# Substitutions in an antibody Fv against a MOSC domain-containing protein

The target was a MOSC domain-containing protein from an Acidimicrobiia bacterium.

Target sequence: MAHVTGIHISEDTWPGRPHSVEEVEAIAGQGLVGDRKFGARRQISIVSTEELDEAAAKLGDAIPMGSTRRQITISEGRFTREPGSAIRLGDVVVEVAGDCSPCDEMEESVGPGARAALVQLGGVVGAIVEGGVIRVGDPVEFE

Starting Fv, numbered sequentially along each chain: VH: DVQLQESGPSLVKPSQTLSLTCSVTGDTDEDDPRSWIRKFPGNRLEYMGYVTYNGGAFYNPSLKSRISITRDTSKNQYYLDLNSVTTEDTATYYCANDGFKYWGQGTLVTVSA VL: DIVLTQSPATLSVTPGNSVSLSCRASQSIDDYLHWYQQKSHESPRLLIKYASERESGIPSRFRGRGRGTRFRLSINSVETEDFGMYFCQQSKNKNLTFGGGTKLEIK

Folding the sequences together gives this model.
Amino acid sequence: MAHVTGIHISEDTWPGRPHSVEEVEAIAGQGLVGDRKFGARRQISIVSTEELDEAAAKLGDAIPMGSTRRQITISEGRFTREPGSAIRLGDVVVEVAGDCSPCDEMEESVGPGARAALVQLGGVVGAIVEGGVIRVGDPVEFE
Amino acid sequence: DVQLQESGPSLVKPSQTLSLTCSVTGDTDEDDPRSWIRKFPGNRLEYMGYVTYNGGAFYNPSLKSRISITRDTSKNQYYLDLNSVTTEDTATYYCANDGFKYWGQGTLVTVSA
Amino acid sequence: DIVLTQSPATLSVTPGNSVSLSCRASQSIDDYLHWYQQKSHESPRLLIKYASERESGIPSRFRGRGRGTRFRLSINSVETEDFGMYFCQQSKNKNLTFGGGTKLEIK
């Protein structure tokens, strides 16, 4: 059964340095409270340990939790990247908007070669359609 | 392969509004906040503020009664409006992405009668 | 406002020698300090983020250190392309501020 294993947010004053938290408030239509990306179009990013393990095998090196710069890490599952599918994180509902494409900032965080290794394995982005609090340990359902 | 480019007038009269556009192209996270920075004669840099994708903004308190930063996401552009300018607003104006890795080329705006 | 004081204002150096530039903050900013280079007629270029993390593509001769209120940027074996202005910038709060700059020039 999939569950939330990590939550990482960036400080709202400057990008690029996420830190782990045990819970975060999600506001529908907005994003995660306290994160630099609050108010962005793609309000939340979610990555799966199952997909990251495959990426780590491609990279030939470990990918530490939080180094991918994705906000929510879940224990298992493979994402459909078609817009419109939903993911439930406890009471919070996320509508998938698409693939969370690797970028230069992500490669700088993980290391050389990470951009290629994370193609289609670096998670999804979405919109929060039902808000609430997301907690480490919350059940995850693909709807 | 990210590019930011400022455009707008190079000369503005005192008391008028200075209006600039930043056009963004290339592989950048369009969800990132977009910033304006200016450099005065004498090499002093001043952060002016940012705008988020859905229109939230932060403004430098020294400017907040005169400044507006807005964006048009359909054109991948964002804008600076600075009202009631004086000669003290003469500067090179830059747009930049969040984290200031990518900057525009800068545009010199002179405020003079 | 958090004031950043850079010293010296001008630093003259012969290529091949090493230099160290100082940035002092008026209050603790932890490691929320970033360094930029700006050459004549160019935009600022990010060199160092978070006091010590070199930006991708920046030569290893550039090294940052510091925490709290005192920060330094070192350039080992200065090259001719290194001459120009250097600025520090803090991001401890949303009202970002820059130092007044250090001009690095040829001796």
């Amino acid at each position: 059964m999939a569950h939330v294993t990590g939550i990482h947010i960036s400080e709202d004053t400057w990008p690029g340095r996420p830190h782990s938290v045990e819970e975060v408030e999600a506001i529908a239509g907005q994003g995660l409270v306290g994160d630099r990306k609050f108010g962005a179009r793609r309000q939340i990013s979610i990555v799966s340990t199952e997909e990251l393990d495959e990426a780590a095998a491609k990279l030939g090196d470990a990918i530490p939790m939080g180094s991918t710069r994705r906000q929510i890490t879940i224990s298992e599952g493979r994402f459909t990247r078609e817009p419109g599918s939903a993911i439930r994180l406890g009471d919070v509902v996320v509508e998938v908007a698409g693939d969370c494409s690797p970028c230069d900032e992500m490669e700088e965080s993980v290391g050389p070669g990470a951009r290629a290794a994370l193609v289609q394995l670096g998670g999804v982005v979405g919109a929060i359609v039902e808000g609430g609090v997301i907690r480490v340990g919350d059940p995850v359902e693909f709807e | 392969d990210v590019q930011l480019q400022e455009s707008g007038p190079s000369l503005v009269k005192p008391s008028q509004t200075l209006s600039l556009t930043c056009s963004v192209t290339g592989d950048t996270d369009e969800d990132d906040p977009r910033s304006w920075i200016r450099k005065f004669p004498g090499n002093r840099l001043e952060y002016m503020g940012y705008v988020t994708y859905n229109g939230g903004a932060f403004y430098n308190p020294s400017l907040k009664s005169r400044i507006s930063i807005t964006r048009d996401t359909s054109k991948n552009q964002y804008y600076l409006d600075l009202n009631s300018v004086t000669t003290e607003d003469t500067a090179t104006y830059y747009c930049a992405n969040d984290g200031f890795k990518y900057w525009g080329q800068g545009t010199l705006v002179t405020v003079s009668a | 406002d958090i004031v950043l004081t850079q010293s010296p204002a001008t630093l003259s150096v012969t290529p091949g020698n090493s230099v160290s530039l100082s940035c002092r903050a008026s209050q603790s900013i932890d490691d929320y300090l970033h360094w930029y280079q700006q050459k004549s007629h160019e935009s600022p270029r990010l060199l160092i983020k978070y006091a010590s993390e070199r930006e991708s593509g920046i030569p290893s001769r550039f090294r940052g250190r510091g925490r709290g209120t005192r920060f330094r940027l070192s350039i080992n074996s200065v090259e001719t392309e290194d001459f120009g202005m250097y600025f520090c910038q803090q991001s401890k709060n949303k009202n970002l501020t820059f130092g007044g700059g250090t001009k690095l020039e040829i001796k």

All structures and changes in binding described here were computed, not measured.

1. The light D31N form of the binder was predicted to grip the target far less tightly. Light Asp31, in CDR-L1, had formed a salt bridge with the target's Arg17, which a neutral asparagine cannot do. The mutant could not be placed on the target with confidence, so the lost charge was only a plausible explanation. The starting design remained the parent sequence.

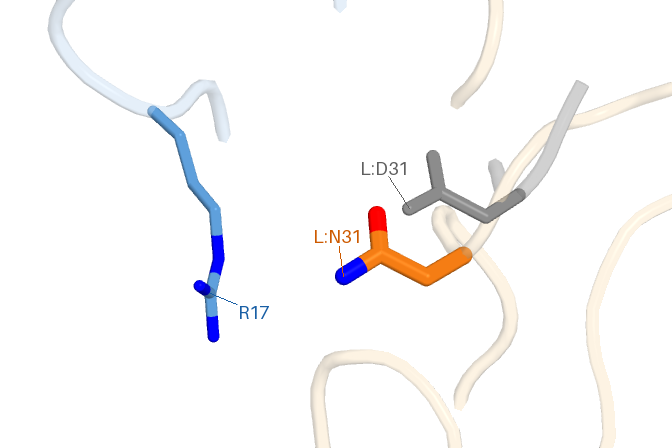
Light D31N beside target Arg17, with the old side chain in gray, the new one in orange and target residues in blue. Each close-up shows one of several predicted models, with close polar atoms joined by dashes; the discussion ignores those that don't recur across predictions.

2. When heavy N54Q/light Y32R was applied, contact with the target was expected to strengthen. Heavy Asn54, in CDR-H2, had packed against target Gly39 and hydrogen-bonded to its backbone. The longer glutamine kept hold of Gly39 and also reached the backbone of Gly29, Gln30 and Ala40. In CDR-L1, light Tyr32 had hydrogen-bonded to target Glu11 and rested against Glu11 and Arg17. Arginine instead formed a salt bridge with Asp12, although it sat near the like charge of Arg17. Either substitution could have supplied the gain, and both entered the parent sequence.

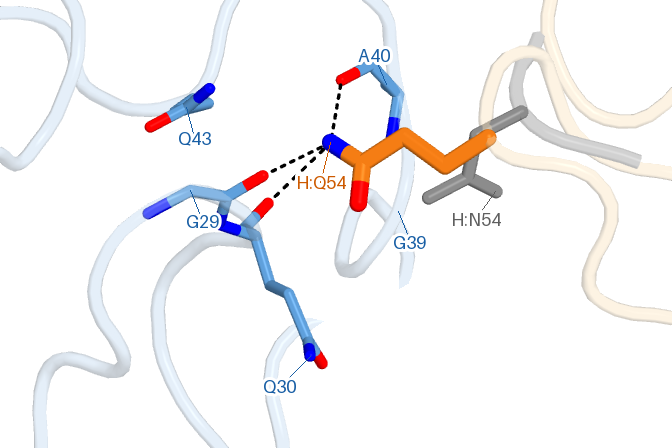
Heavy N54Q with target Gly29, Gln30, Gly39, Ala40 and Gln43.

3. With light N93G, predicted binding went up. This CDR-L3 position only grazed target Thr13, whether it held asparagine or glycine, but its surroundings changed. Heavy Tyr50 and light Leu96 now packed against Thr13, and light Lys94 gained a backbone hydrogen bond to it, while light Tyr50 and Ser91 lost hydrogen bonds. Glycine's flexibility may have let the loop settle differently around Thr13. The substitution was carried forward.

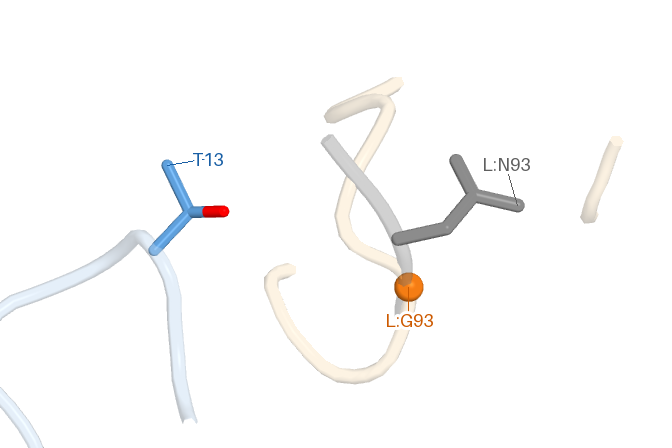
Light N93G next to target Thr13.

4. The modelled grip of the heavy F100Y mutant loosened. Heavy Phe100, in CDR-H3, packed against target Trp14, and tyrosine did the same. The added hydroxyl found no hydrogen-bonding partner on the target, so it may have been a burden in a nonpolar contact. Some CDR-H1 contacts also shifted, leaving the cause uncertain. The parent sequence kept phenylalanine.

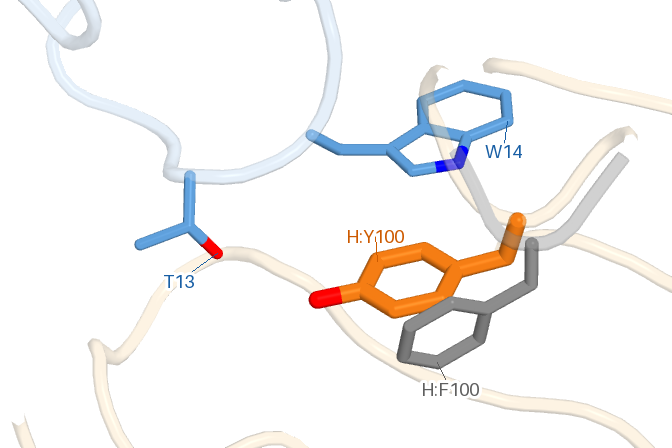
Heavy F100Y with target Thr13 and Trp14.

5. The light L96N form was computed to hold the target less tightly. Light Leu96, in CDR-L3, had packed against target Thr13, whereas asparagine hardly reached it. A branched hydrocarbon probably filled this space better than a polar amide, and leucine stayed.

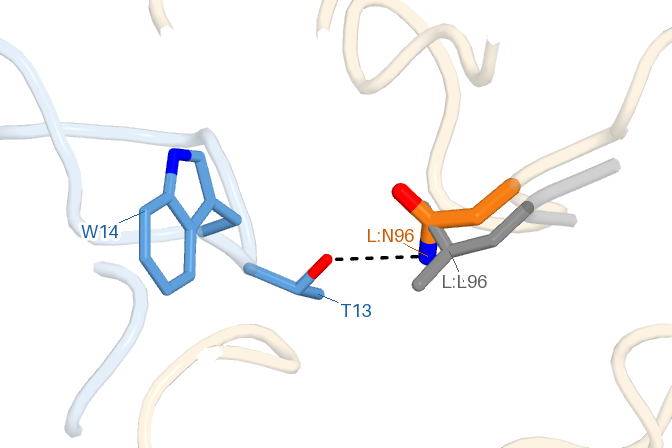
Light L96N with target Thr13 and Trp14.

6. With heavy E30F/F100W in place, contact with the target was predicted to weaken. Heavy Glu30, in CDR-H1, had lain near the like charge of target Glu105. Phenylalanine removed that pairing but made only a glancing contact with Arg41. At heavy position 100, tryptophan packed against target Trp14 as phenylalanine had, so the larger ring won no new partner. The two effects could not be separated, and neither substitution was kept.

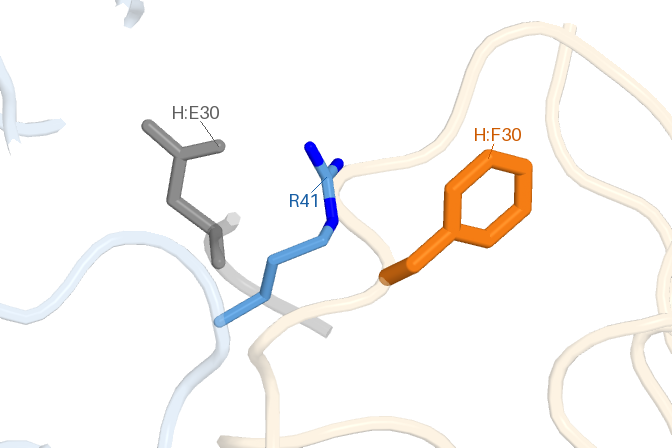
Heavy E30F near target Arg41, with the old binder laid onto the new pose.

7. Under heavy P33L, computed binding rose sharply. Heavy Pro33, in CDR-H1, had only brushed target Arg36. Leucine packed against Thr13, joining heavy Tyr50 and light Leu96 around that residue. Nearby, heavy Asp31 gained contacts with target Ala40 and Arg41, while heavy Asp32 lost its hold on Lys37 and Ala40. In this model, the backbone of light Gly93 also hydrogen-bonded to target Asp12 and Thr13. The extra nonpolar packing probably helped, and removing proline's backbone constraint may have contributed. This mutant became the parent sequence.

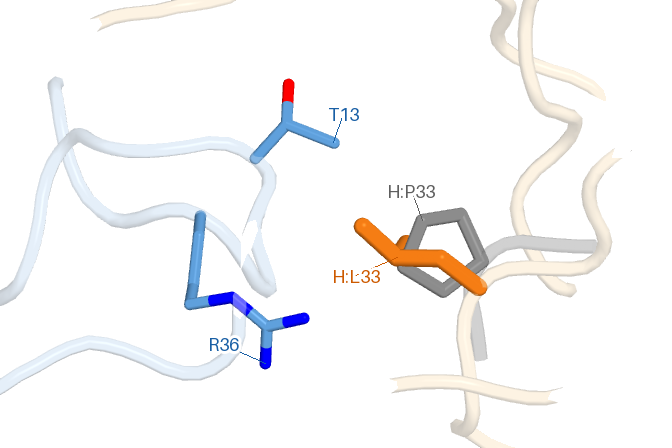
Heavy P33L with target Thr13 and Arg36.

8. The predicted grip of the heavy D98P mutant loosened greatly. Heavy Asp98, in CDR-H3, had packed against target Pro15 and formed a salt bridge with Arg36. Proline lost the bridge and scarcely met Pro15, and the backbone bonds from light Gly93 disappeared too. The site appeared to depend on the particular fit of aspartate, which was retained.

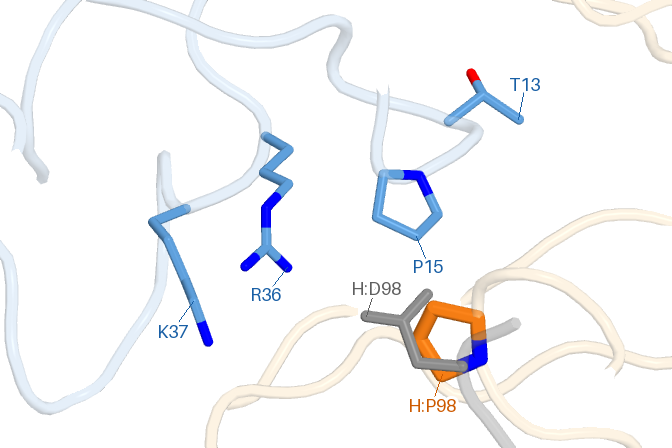
Heavy D98P with target Thr13, Pro15, Arg36 and Lys37.

9. The heavy Q54N/D98G form was expected to bind far less tightly. Restoring asparagine at heavy position 54 preserved hydrogen bonds to target Gly39 and Ala40 but gave up the one to Gly29. Glycine at heavy position 98 lost the Arg36 salt bridge and only skimmed target Thr13, Trp14 and Pro15. Given the proline result, losing Asp98 was the likelier cause, though this pair could not establish that. The parent sequence was unchanged.

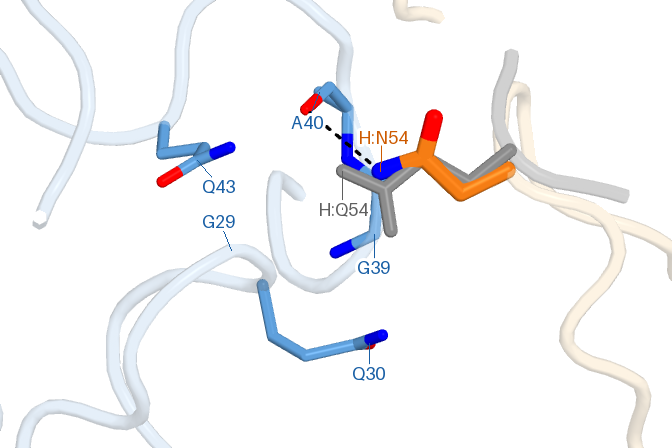
Heavy Q54N with target Gly29, Gln30, Gly39, Ala40 and Gln43.

10. When heavy D98E was applied, modelled contact with the target weakened greatly. Glutamate preserved both the packing on target Pro15 and the salt bridge with Arg36, and it added a bridge with Lys37. However, the longer side chain also brought its charge close to target Glu105. Repulsion or a strained fit may have outweighed the extra bridge. Negative charge alone was apparently not enough here, and Asp98 stayed.

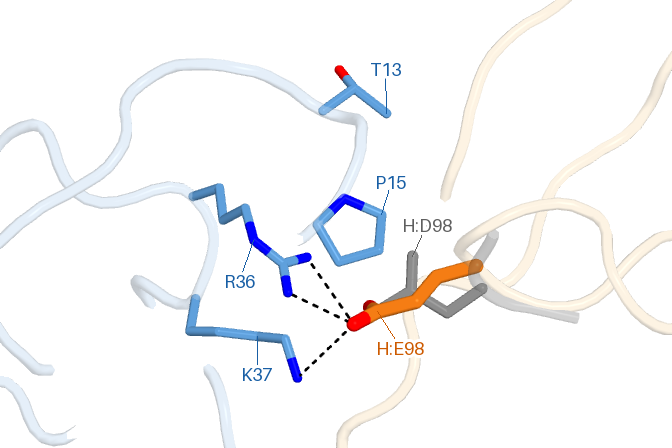
Heavy D98E with target Thr13, Pro15, Arg36 and Lys37.

11. With light K49N/K94G, predicted binding fell steeply. Light Lys49, a framework residue, had formed a salt bridge with Glu108 in a target helix, and asparagine traded this for a hydrogen bond to Trp14. In CDR-L3, light Lys94 had made a backbone hydrogen bond to target Thr13, while glycine made no lasting contact. Heavy Leu33 also lost its packing on Thr13. Either substitution could have been responsible, and both lysines remained.

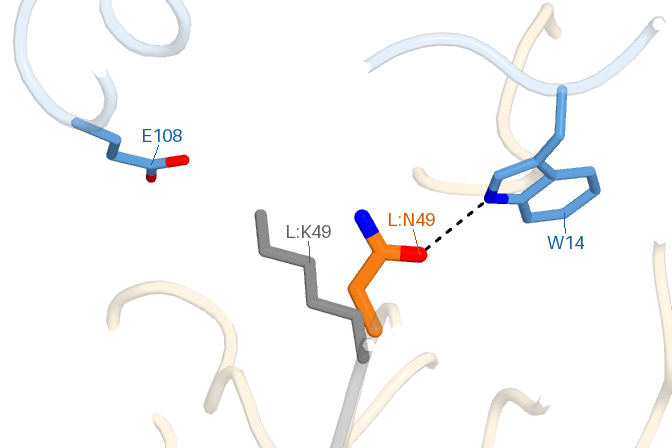
Light K49N with target Trp14 and Glu108.

12. The computed grip of the heavy L33E/light G93D mutant loosened markedly. Glutamate at heavy position 33 formed a salt bridge with target Arg36 but gave up leucine's packing on Thr13. Aspartate at light position 93 lost glycine's backbone bonds to target Asp12 and Thr13. Both substitutions thinned the contacts around Thr13, which the new bridge seemingly could not offset. Neither was carried forward.

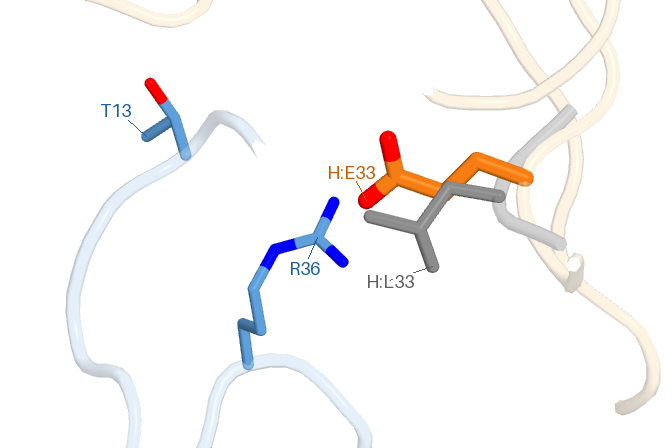
Heavy L33E with target Thr13 and Arg36.

13. The heavy T52M/D98S form was predicted to hold the target far less tightly. Heavy Thr52, in CDR-H2, had made only light contact with target Phe38 and Gly39, while heavy Asp98 had engaged Pro15 and Arg36. No reliable pose emerged, so the new contacts were unknown. The result matched the other replacements of Asp98, although the bulkier methionine may also have contributed. The parent sequence stood.

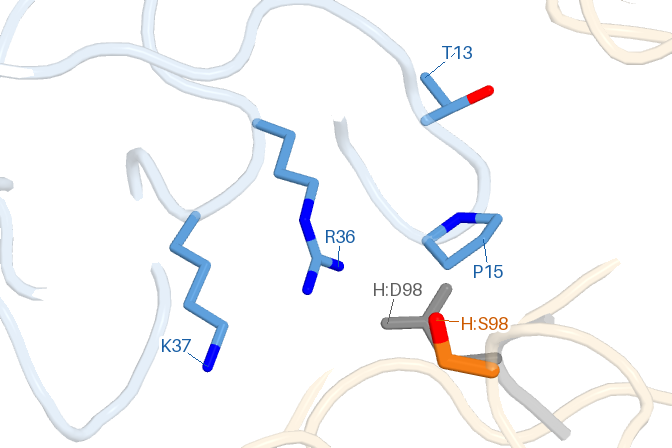
Heavy D98S with target Thr13, Pro15, Arg36 and Lys37.

14. With heavy Y53E applied, contact with the target was expected to weaken greatly. Heavy Tyr53, in CDR-H2, had packed against target Ala40 and Arg41. Glutamate lost Ala40 but still lay against Arg41, adding a salt bridge and a hydrogen bond to its backbone. These contacts did not readily explain so large a drop. Perhaps the ring's broad surface mattered more than another charge, since acidic heavy Glu30 already paired with Arg41. Tyrosine was kept.

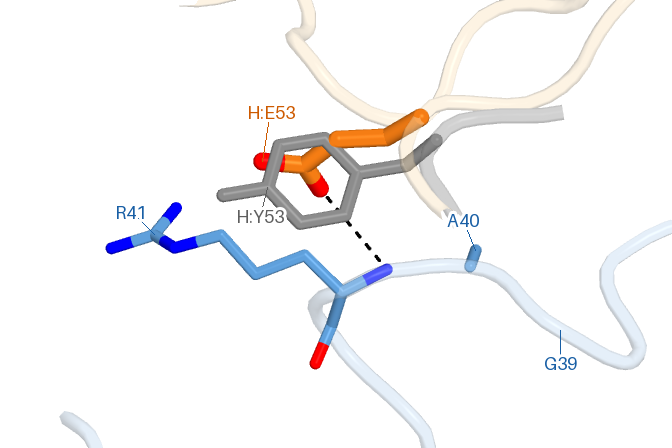
Heavy Y53E with target Gly39, Ala40 and Arg41.

15. Under heavy G99Y, modelled binding went down. Heavy Gly99, in CDR-H3, had only grazed target Trp14 and Pro15, whereas tyrosine packed against both and against Glu105. The added contact did not account for the decline. The loop may have needed glycine's small size or backbone freedom between heavy Asp98 and Phe100, and the substitution was dropped.

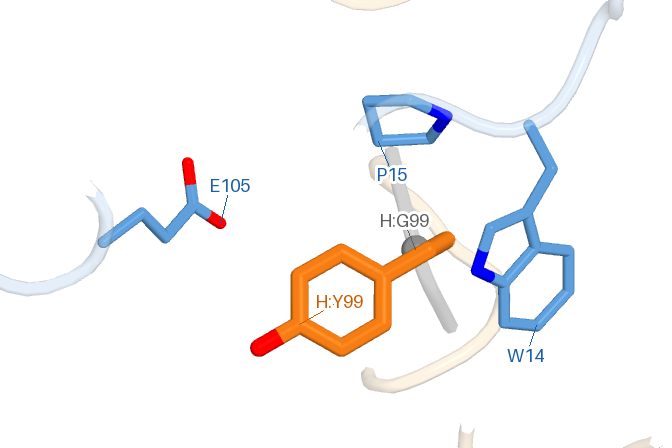
Heavy G99Y with target Trp14, Pro15 and Glu105.

16. The predicted grip of the heavy F100S/light Y50R mutant loosened sharply. Serine at heavy position 100 barely reached target Trp14, where phenylalanine had packed. Light Tyr50, in CDR-L2, had lain against target Trp14, Gly16 and Arg17 and hydrogen-bonded to the Pro15 backbone. Arginine kept that bond and gained a salt bridge with Glu105, but it lost Trp14 and Gly16 and pressed against the like-charged Arg17. Light Gln89 lost its Trp14 contact as well. Stripping the packing from Trp14 was a likely cause, though neither substitution could be singled out. Both were discarded.

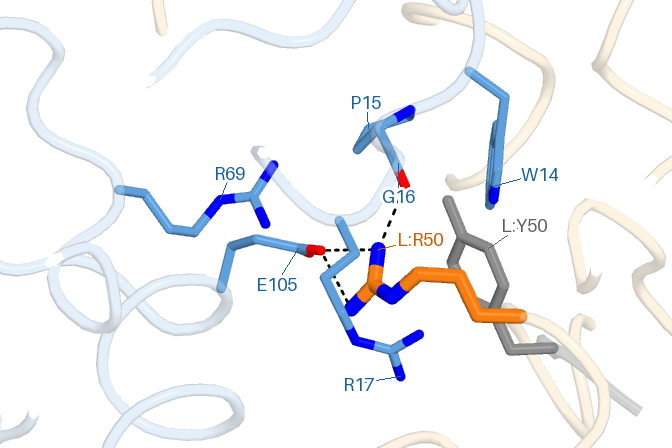
Light Y50R with target Trp14, Pro15, Gly16, Arg17, Arg69 and Glu105.

The best design overall was mutant 7, which carried heavy P33L/N54Q and light Y32R/N93G. It was predicted to bind far better than the starting Fv, and its interface was modelled with confidence.

Final sequence: VH: DVQLQESGPSLVKPSQTLSLTCSVTGDTDEDDLRSWIRKFPGNRLEYMGYVTYQGGAFYNPSLKSRISITRDTSKNQYYLDLNSVTTEDTATYYCANDGFKYWGQGTLVTVSA VL: DIVLTQSPATLSVTPGNSVSLSCRASQSIDDRLHWYQQKSHESPRLLIKYASERESGIPSRFRGRGRGTRFRLSINSVETEDFGMYFCQQSKGKNLTFGGGTKLEIK

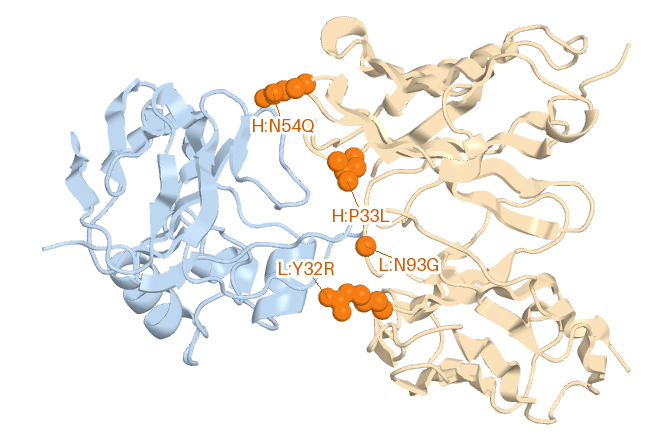
The whole final complex, with the target in pale blue, the binder in pale orange and the side chains that differ from the start as orange spheres.

The predictions favored a binder that closely enclosed the target loop from Asp12 to Arg17. Target Thr13 was best served by leucines at heavy 33 and light 96, helped by heavy Tyr50 and a flexible glycine at light 93. Target Trp14 favored aromatic neighbors, with phenylalanine at heavy 100 and tyrosine at light 50. Along target Gly39 to Arg41, the preferred design used tyrosine at heavy 53 for packing and glutamine at heavy 54 for backbone hydrogen bonds.

Matched charges surrounded this core. Heavy Asp98 paired with target Arg36, heavy residues 29 to 31 supplied acids for Arg41 and Arg42, and light Asp31 and Glu53 met Arg17. Light Arg32 and Lys49 paired with target Asp12 and Glu108, though neither was tested alone. The predictions argued against replacing heavy Asp98, even with glutamate, against adding bulk at heavy 99 or 100, and against trading close packing for a polar group or one more salt bridge.